Minibinder variants against the ATP synthase epsilon chain

The target is the ATP synthase epsilon chain from Actinomycetota.

Target sequence: MAAEHMVDVEVLTPEGEVWSGEARQVSTRTEVGEIGILANHAPVLAALRPTELRLHVSDSETKTYAQAHGWLQVYGNRARLLLEEAIPPEDLDSGTLKEQLSDAEQRLSECEEGSAEHNRAQKDRDRAQAFLSIAGG

Starting binder: MSIEDQINDAWDRIDALMRKAAEKFAKSGDGYDENDPVSLLSPETAAESHRIWAELVALIKLAKQ

Modelled complex:
């Protein structure tokens, strides 16, 4: 049973469950801005953008992941994140991410705006930019 | 279609499904299953999302071979 000021959290990717447990707060980023989820938060169903996902477990413990695109569901004091990726910051490779960012920016310059290819390149750029920021910090 | 294209397509289908559910929920909360009050998705939408998710898992495993 979650403690009175805790929310039950599941972080899922297609490769499996990355983390589950109780947290005081989940800090993440939606398409419309940053959001903090605390105990008994109102229902949320929102698209997520790449960010540093922070799971505030206690005053002295925060679990951090490089979060890709996905979906956040909050209901019944449960927060479920369905993510393309959730990578521990220490596992990020800045060199690979710089290459991915450069590739995405080149593809953006070569594609017609509004095309599916352009949209995927934007998605790849957003991920690479956010992940590089996390790896640098 | 390449495996990467199929993975991207599966995510696009999940996104489309979830956006439709979110719009429906915002209007009336109709996505709510009174037999499972912790779900924001109708039973039909939940089942479809699970099928696409299972497809996505299989595709990612195949891409790693």
């Amino acid at each position: 049973m979650a403690a009175e000021h805790m929310v039950d959290v599941e972080v899922l990717t297609p490769e499996g469950e990355v983390w589950s447990g109780e947290a005081r707060q989940v800090s993440t980023r939606t398409e419309v801005g940053e959001i903090g989820i605390l105990a008994n938060h109102a229902p949320v169903l929102a698209a997520l953008r790449p960010t540093e996902l922070r799971l505030h477990v206690s005053d002295s413990e925060t679990k951090t992941y490089a979060q890709a695109h996905g979906w956040l569901q909050v209901y019944g004091n449960r927060a479920r994140l369905l993510l393309e990726e959730a990578i521990p910051p220490e596992d990020l490779d800045s060199g690979t991410l710089k290459e991915q960012l450069s590739d995405a920016e080149q593809r953006l310059s070569e594609c017609e705006e509004g095309s599916a290819e352009h949209n995927r390149a934007q998605k790849d750029r957003d991920r690479a930019q956010a992940f590089l920021s996390i790896a640098g910090g | 279609m390449s495996i990467e294209d199929q993975i991207n397509d599966a995510w696009d289908r999940i996104d489309a499904l979830m956006r439709k559910a979110a719009e429906k929920f915002a209007k009336s909360g109709d996505g709510y299953d009174e037999n499972d009050p912790v779900s924001l998705l109708s039973p039909e939408t939940a089942a479809e999302s699970h099928r696409i998710w299972a497809e996505l898992v299989a595709l990612i495993k195949l891409a790693k071979q």

All structures and outcomes here are computed predictions, with no measured affinity behind them.

1. Changing binder Asn8 to Asp, in helix 1, lowers predicted affinity. Asn8 rests against target Arg120, where an acid might seem welcome, but the variant cannot be placed reliably on the target, leaving the cause unclear. The starting design remains the baseline.

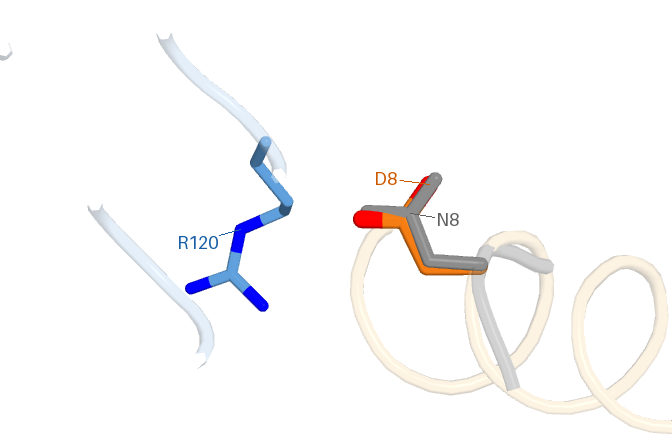
Asn8 to Asp beside target Arg120, with the old side chain gray, the new one orange and the target blue. The close-ups each come from a single predicted structure, whose polar contacts are dashed; only those that persist from model to model count as bonds in the text.

2. With Val38 to Ser in the binder's loop, predicted affinity is much higher. Both side chains only graze target Tyr75, and binder Pro37 loses its backbone hydrogen bond to that residue, so the contacts do not explain the gain. This variant becomes the baseline.

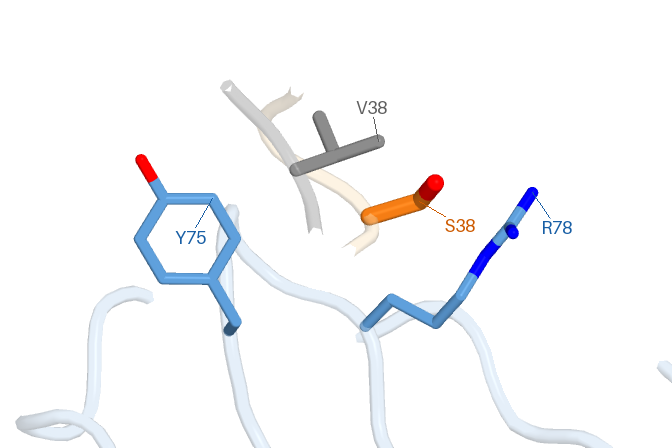
Val38 to Ser near target Tyr75 and Arg78.

3. Leu41 to Trp in the loop and Trp53 to Phe in helix 2 together give much lower predicted affinity. Leu41 only brushes the target, whereas Trp53 lies against target Leu12, Thr13, Pro14 and Leu82. No dependable binding geometry emerges. A smaller ring may underfill that patch, or the new tryptophan may crowd the loop. Neither is kept.

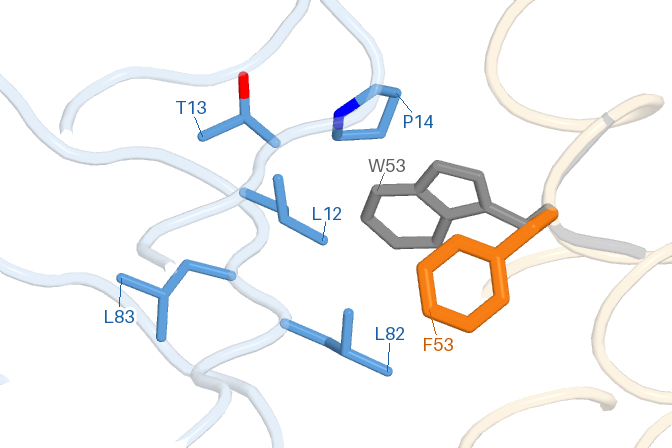
Trp53 to Phe, overlaid on the earlier pose, with target Leu12, Thr13, Pro14 and Leu82.

4. Leu40 to Ala sharply lowers predicted affinity and is dropped. The leucine reaches from the binder's loop to target Pro43, Leu45, Gln73 and Tyr75. The variant's placement is uncertain, but a methyl group is probably too small to cover this largely nonpolar surface.

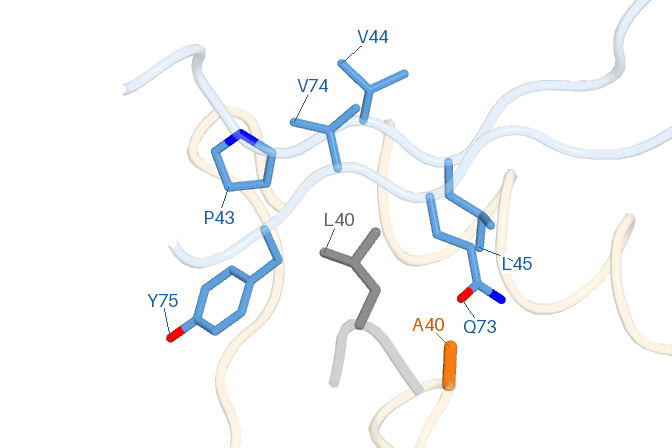
Leu40 to Ala, overlaid on the earlier pose, among target Pro43, Leu45, Gln73 and Tyr75.

5. For Asp15 to Tyr in helix 1, predicted affinity is far lower, and the baseline stands. Asp15 hydrogen-bonds to target Trp71, while the variant yields no trustworthy complex. A bulky ring plausibly cannot reproduce the geometry of that short acceptor.

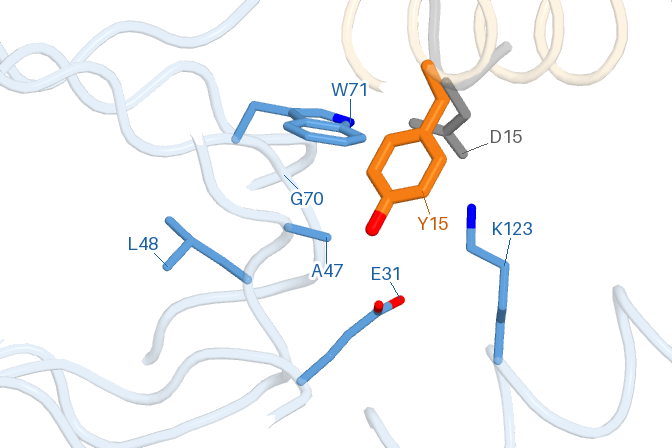
Asp15 to Tyr, overlaid on the earlier pose, near target Glu31, Trp71 and Lys123.

6. Pairing Met18 to Arg with Leu56 to Thr leaves predicted affinity much lower. In the baseline, Met18 contacts target Trp71 and Leu56 contacts target Pro14; the variant has no reliable fit. Both substitutions put more polar groups where nonpolar ones met rings, so either could be responsible. Both are discarded.

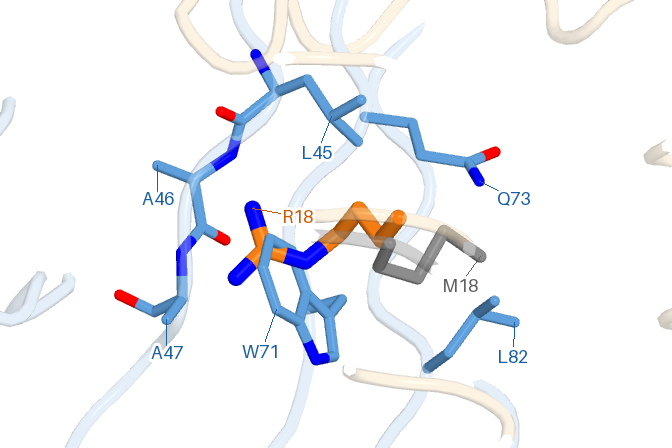
Met18 to Arg, overlaid on the earlier pose, near target Leu45, Trp71 and Gln73.

7. Trp53 to Tyr, made alone, lowers predicted affinity. Tyrosine still meets target Thr13, Pro14 and Leu82 and adds a hydrogen bond to the Thr13 backbone, but loses target Leu12. The broad indole surface appears to be worth more than the added bond, and Trp53 stays.

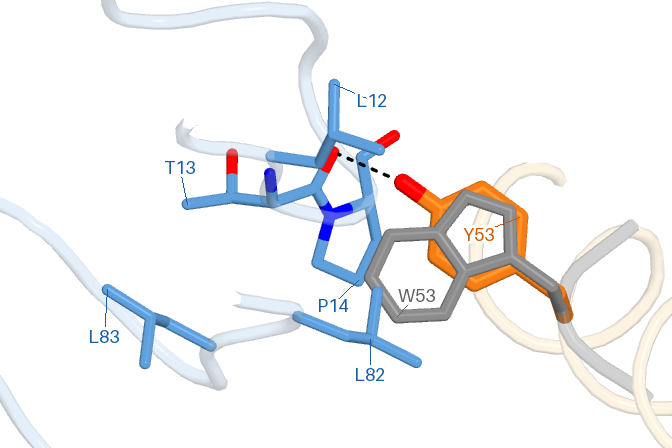
Trp53 to Tyr against target Leu12, Thr13, Pro14 and Leu82.

8. Arg19 to Lys in helix 1 leaves predicted affinity about the same. Lysine keeps the contact with target Trp71 but loses the salt bridge to target Glu31, while binder Tyr32 gains a hydrogen bond to the backbone of target Gly76. The bridge may be dispensable, or its loss offset. The baseline keeps Arg19.

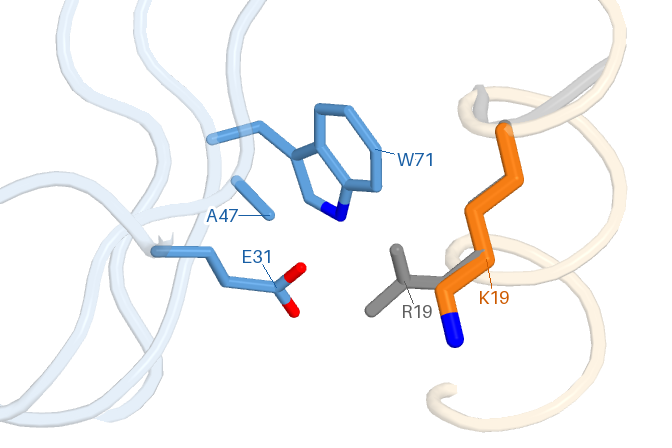
Arg19 to Lys with target Glu31, Ala47 and Trp71.

9. After Asp33 to Ala in the loop, predicted affinity is higher. Either residue only skims target Tyr75, but binder Asn35 gains a backbone hydrogen bond to target Arg78, and binder Pro37 settles against target Gln73 and Arg78. The benefit may be indirect, through a better-seated loop. Ala33 joins the baseline.

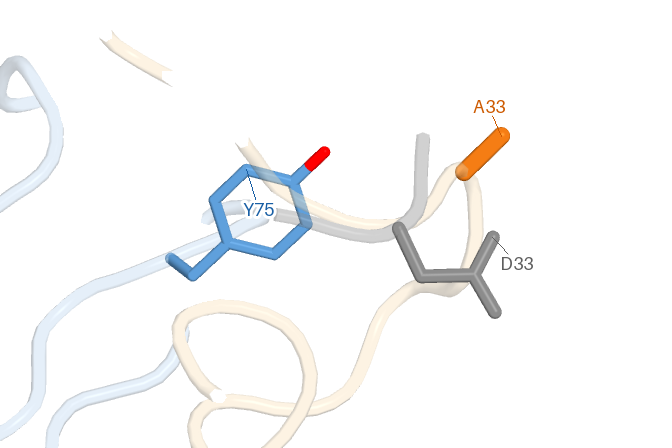
Asp33 to Ala near target Tyr75, with the old binder overlaid on the new pose.

10. Val57 to Leu in helix 2 brings much lower predicted affinity. The side chain trades target Pro14 for Glu15, the binder shifts, and the contacts just gained by Asn35 and Pro37 disappear. This suggests little room for a longer side chain, and Val57 is retained.

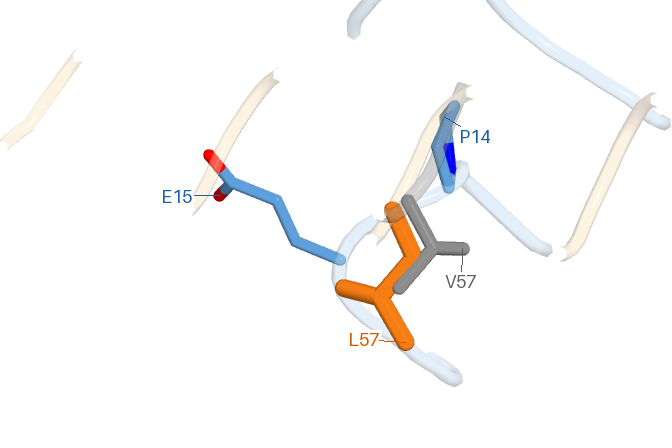
Val57 to Leu beside target Pro14 and Glu15.

11. Ile14 to Phe in helix 1, combined with Ile60 to Lys in helix 2, gives higher predicted affinity. Phe14 lies against target Trp71, which isoleucine hardly reached. Lys60 gives up target Pro14 but stays against target Glu15, whose salt bridge to binder Lys64 is lost. Aromatic packing or a positive charge near the glutamate could help, but the effects are not separated. Both enter the baseline.

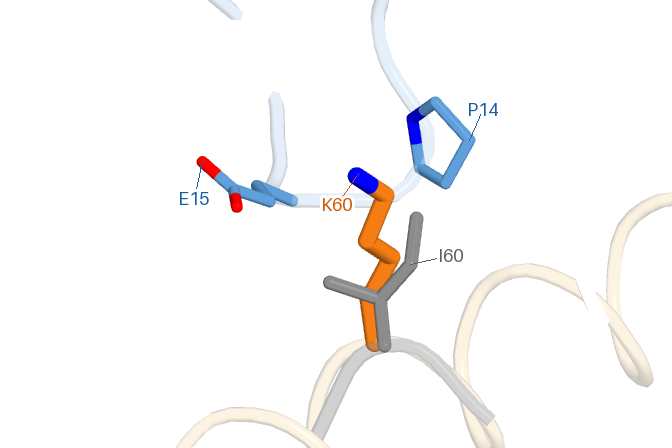
Ile60 to Lys beside target Pro14 and Glu15.

12. With Pro37 to Asp, predicted affinity is essentially unchanged. Proline's packing against target Gln73, Arg78 and Arg80 gives way to a glancing contact with target Tyr75, so that packing seems nonessential. The baseline keeps proline.

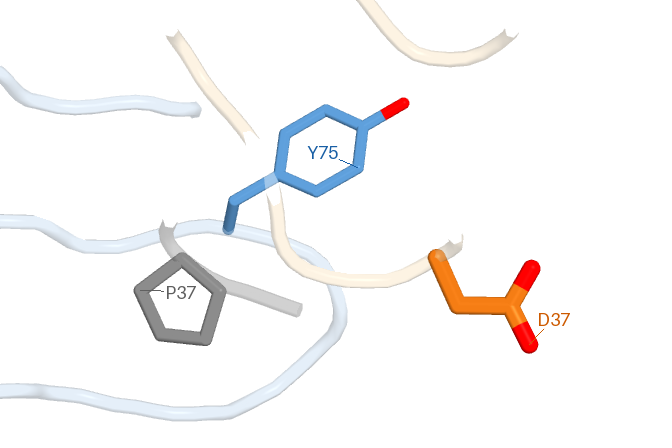
Pro37 to Asp near target Tyr75, with the old binder overlaid on the new pose.

13. Trp11 to Leu and Asn35 to Asp make little difference to predicted affinity. In helix 1, Leu11 keeps target Glu84 but loses Pro14 and Leu83, and Asp35 lacks the backbone hydrogen bond to target Arg78. Possibly in compensation, binder Ala22 meets target Trp71 and binder Lys64 regains its salt bridge to target Glu15. Neither substitution is kept.

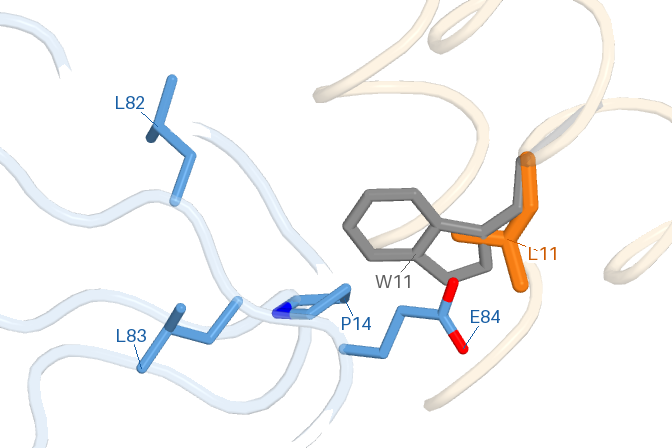
Trp11 to Leu with target Pro14, Leu82, Leu83 and Glu84.

14. Glu34 to Tyr holds predicted affinity level and is not adopted. The glutamate only brushes target Tyr75 and the new ring finds no lasting partner, consistent with a peripheral loop position.

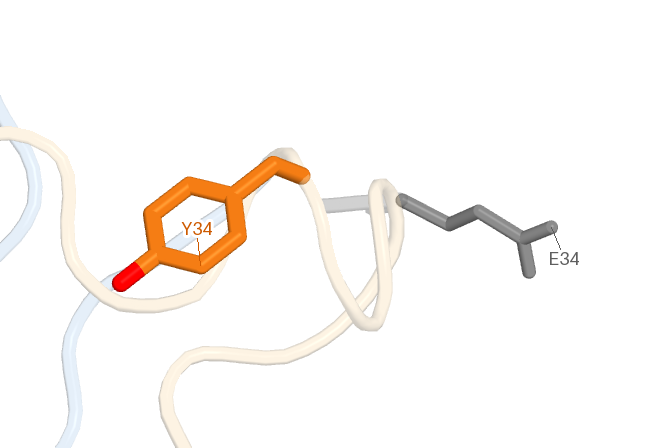
Glu34 to Tyr, with the old binder overlaid on the new pose and no target residue close enough to draw.

15. When Phe14 to Tyr accompanies Tyr32 to Glu, predicted affinity stays about the same. Either ring at binder position 14 rests against target Trp71, so the hydroxyl seems tolerated. Loop position 32 has no persistent target contact before or after. The baseline is unchanged.

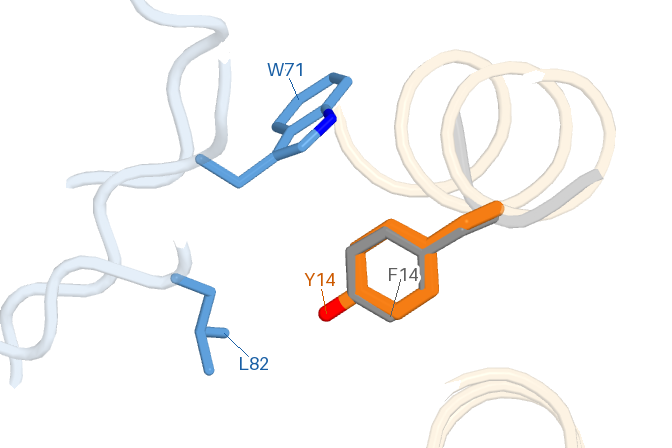
Phe14 to Tyr beside target Trp71 and Leu82.

16. Asp15 to Pro makes predicted affinity far lower and is rejected. In this baseline, Asp15 hydrogen-bonds to target Trp71 and forms a salt bridge with target Lys123, despite the like charge of target Glu84 nearby. The variant cannot be positioned with confidence. Proline can supply neither interaction and may also distort helix 1.

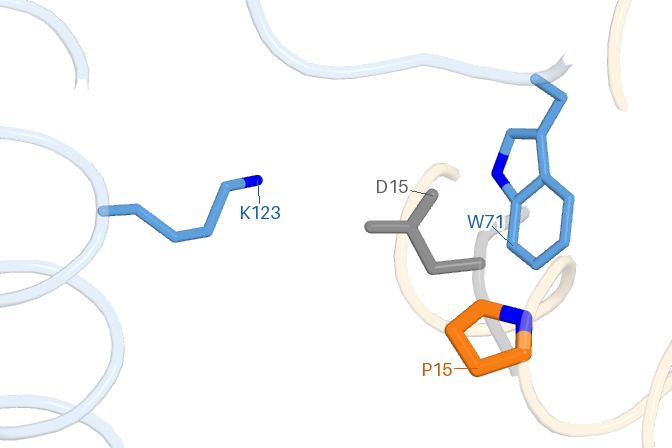
Asp15 to Pro with target Trp71 and Lys123.

17. Phe25 to Gln together with Asp36 to Asn gives similar predicted affinity. In helix 1, the ring's contact with target Pro43 becomes a faint one with target Leu45, and the neutral Asn36 loses the loop's salt bridges to target Arg78 and Arg80. The contacts do not explain why this costs so little. Neither is carried forward.

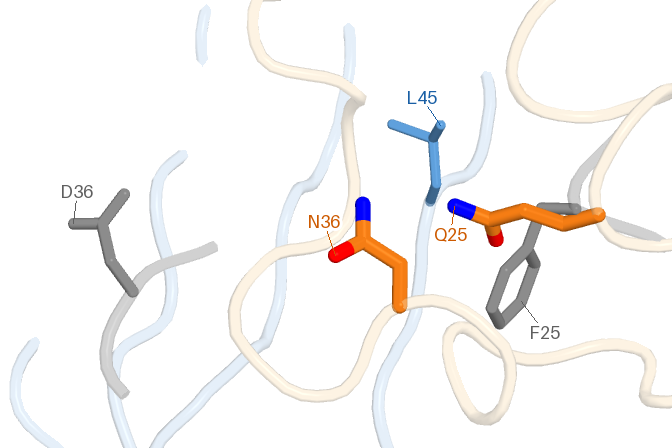
Asp36 to Asn and Phe25 to Gln, with target Leu45 and the old binder overlaid on the new pose.

18. With Arg19 to Ile and Asn35 to Gln, predicted affinity hardly moves, and the baseline stands. Ile19 retains target Trp71 without bridging to target Glu31, and Gln35 loses the backbone hydrogen bond to target Arg78. As in variants 8 and 13, these polar links appear optional.

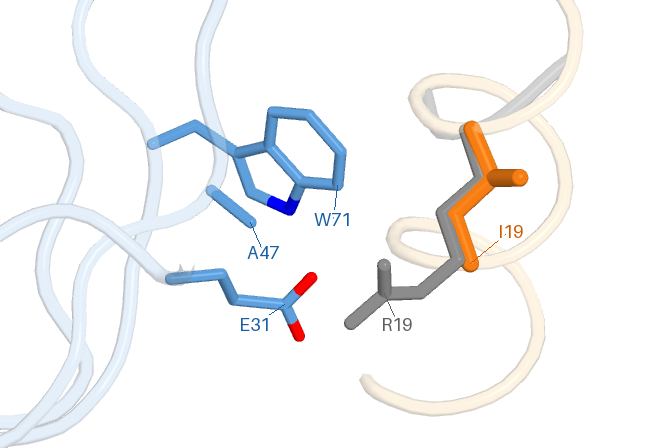
Arg19 to Ile with target Glu31, Ala47 and Trp71.

19. Leu40 to Phe plus Leu56 to Phe results in lower predicted affinity. Phe40 adds target Pro43 and Val44 but loses Gln73, and Phe56 adds target Glu84. Meanwhile, binder Trp11 exchanges target Pro14 and Leu83 for His69 and Gly70, and binder Trp53 loses target Leu12. One or both larger rings may disturb the surrounding packing. The pair is dropped.

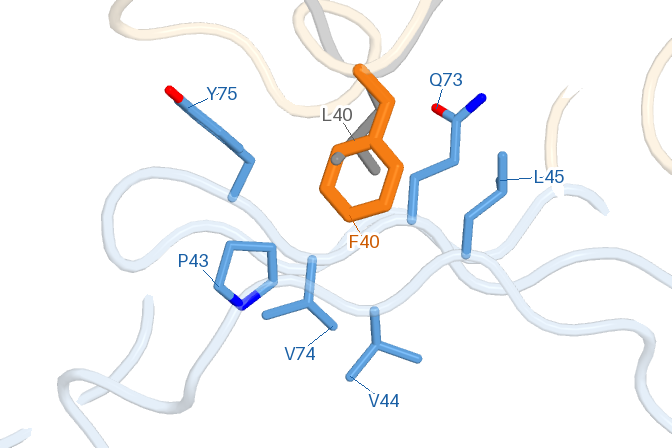
Leu40 to Phe among target Pro43, Val44, Leu45, Gln73 and Tyr75.

The best design overall is variant 11, carrying Ile14 to Phe, Asp33 to Ala, Val38 to Ser and Ile60 to Lys. Its predicted affinity is much higher than that of the start, and its interface is modelled with confidence.

Final binder: MSIEDQINDAWDRFDALMRKAAEKFAKSGDGYAENDPSSLLSPETAAESHRIWAELVALKKLAKQ

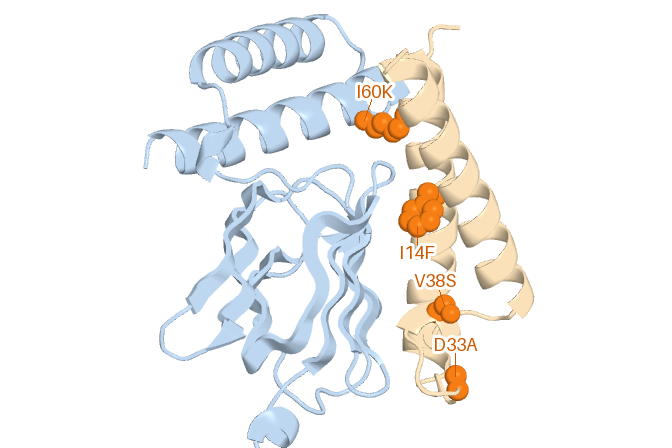
The final complex, with the target pale blue, the binder pale orange and side chains that differ from the start as orange spheres.

The predictions favor a binder that covers three target patches. Around target Trp71, they favor a short acceptor, binder Asp15, which also pairs with target Lys123. An aromatic ring at binder position 14 and the nonpolar Met18 accompany it, though both are tested only in paired substitutions. On the target patch of Leu12, Thr13, Pro14 and Leu82, they favor the binder's broad Trp53 and compact Val57, with Leu56 alongside and Lys60 next to target Glu15. Against target Leu45, Gln73 and Tyr75, they favor a leucine-sized hydrophobic side chain at binder position 40.

In the binder's loop, the small Ala33 and Ser38 are preferred despite making little direct contact, while salt bridges from positions 19 and 36 appear dispensable. The predictions argue against Asp at binder position 8, Tyr or Pro at 15, Ala at 40, Tyr at 53 and Leu at 57. With less certainty about the individual cause, they also disfavor polar replacements at 18 and 56, Trp41 with Phe53, and phenylalanines at both 40 and 56.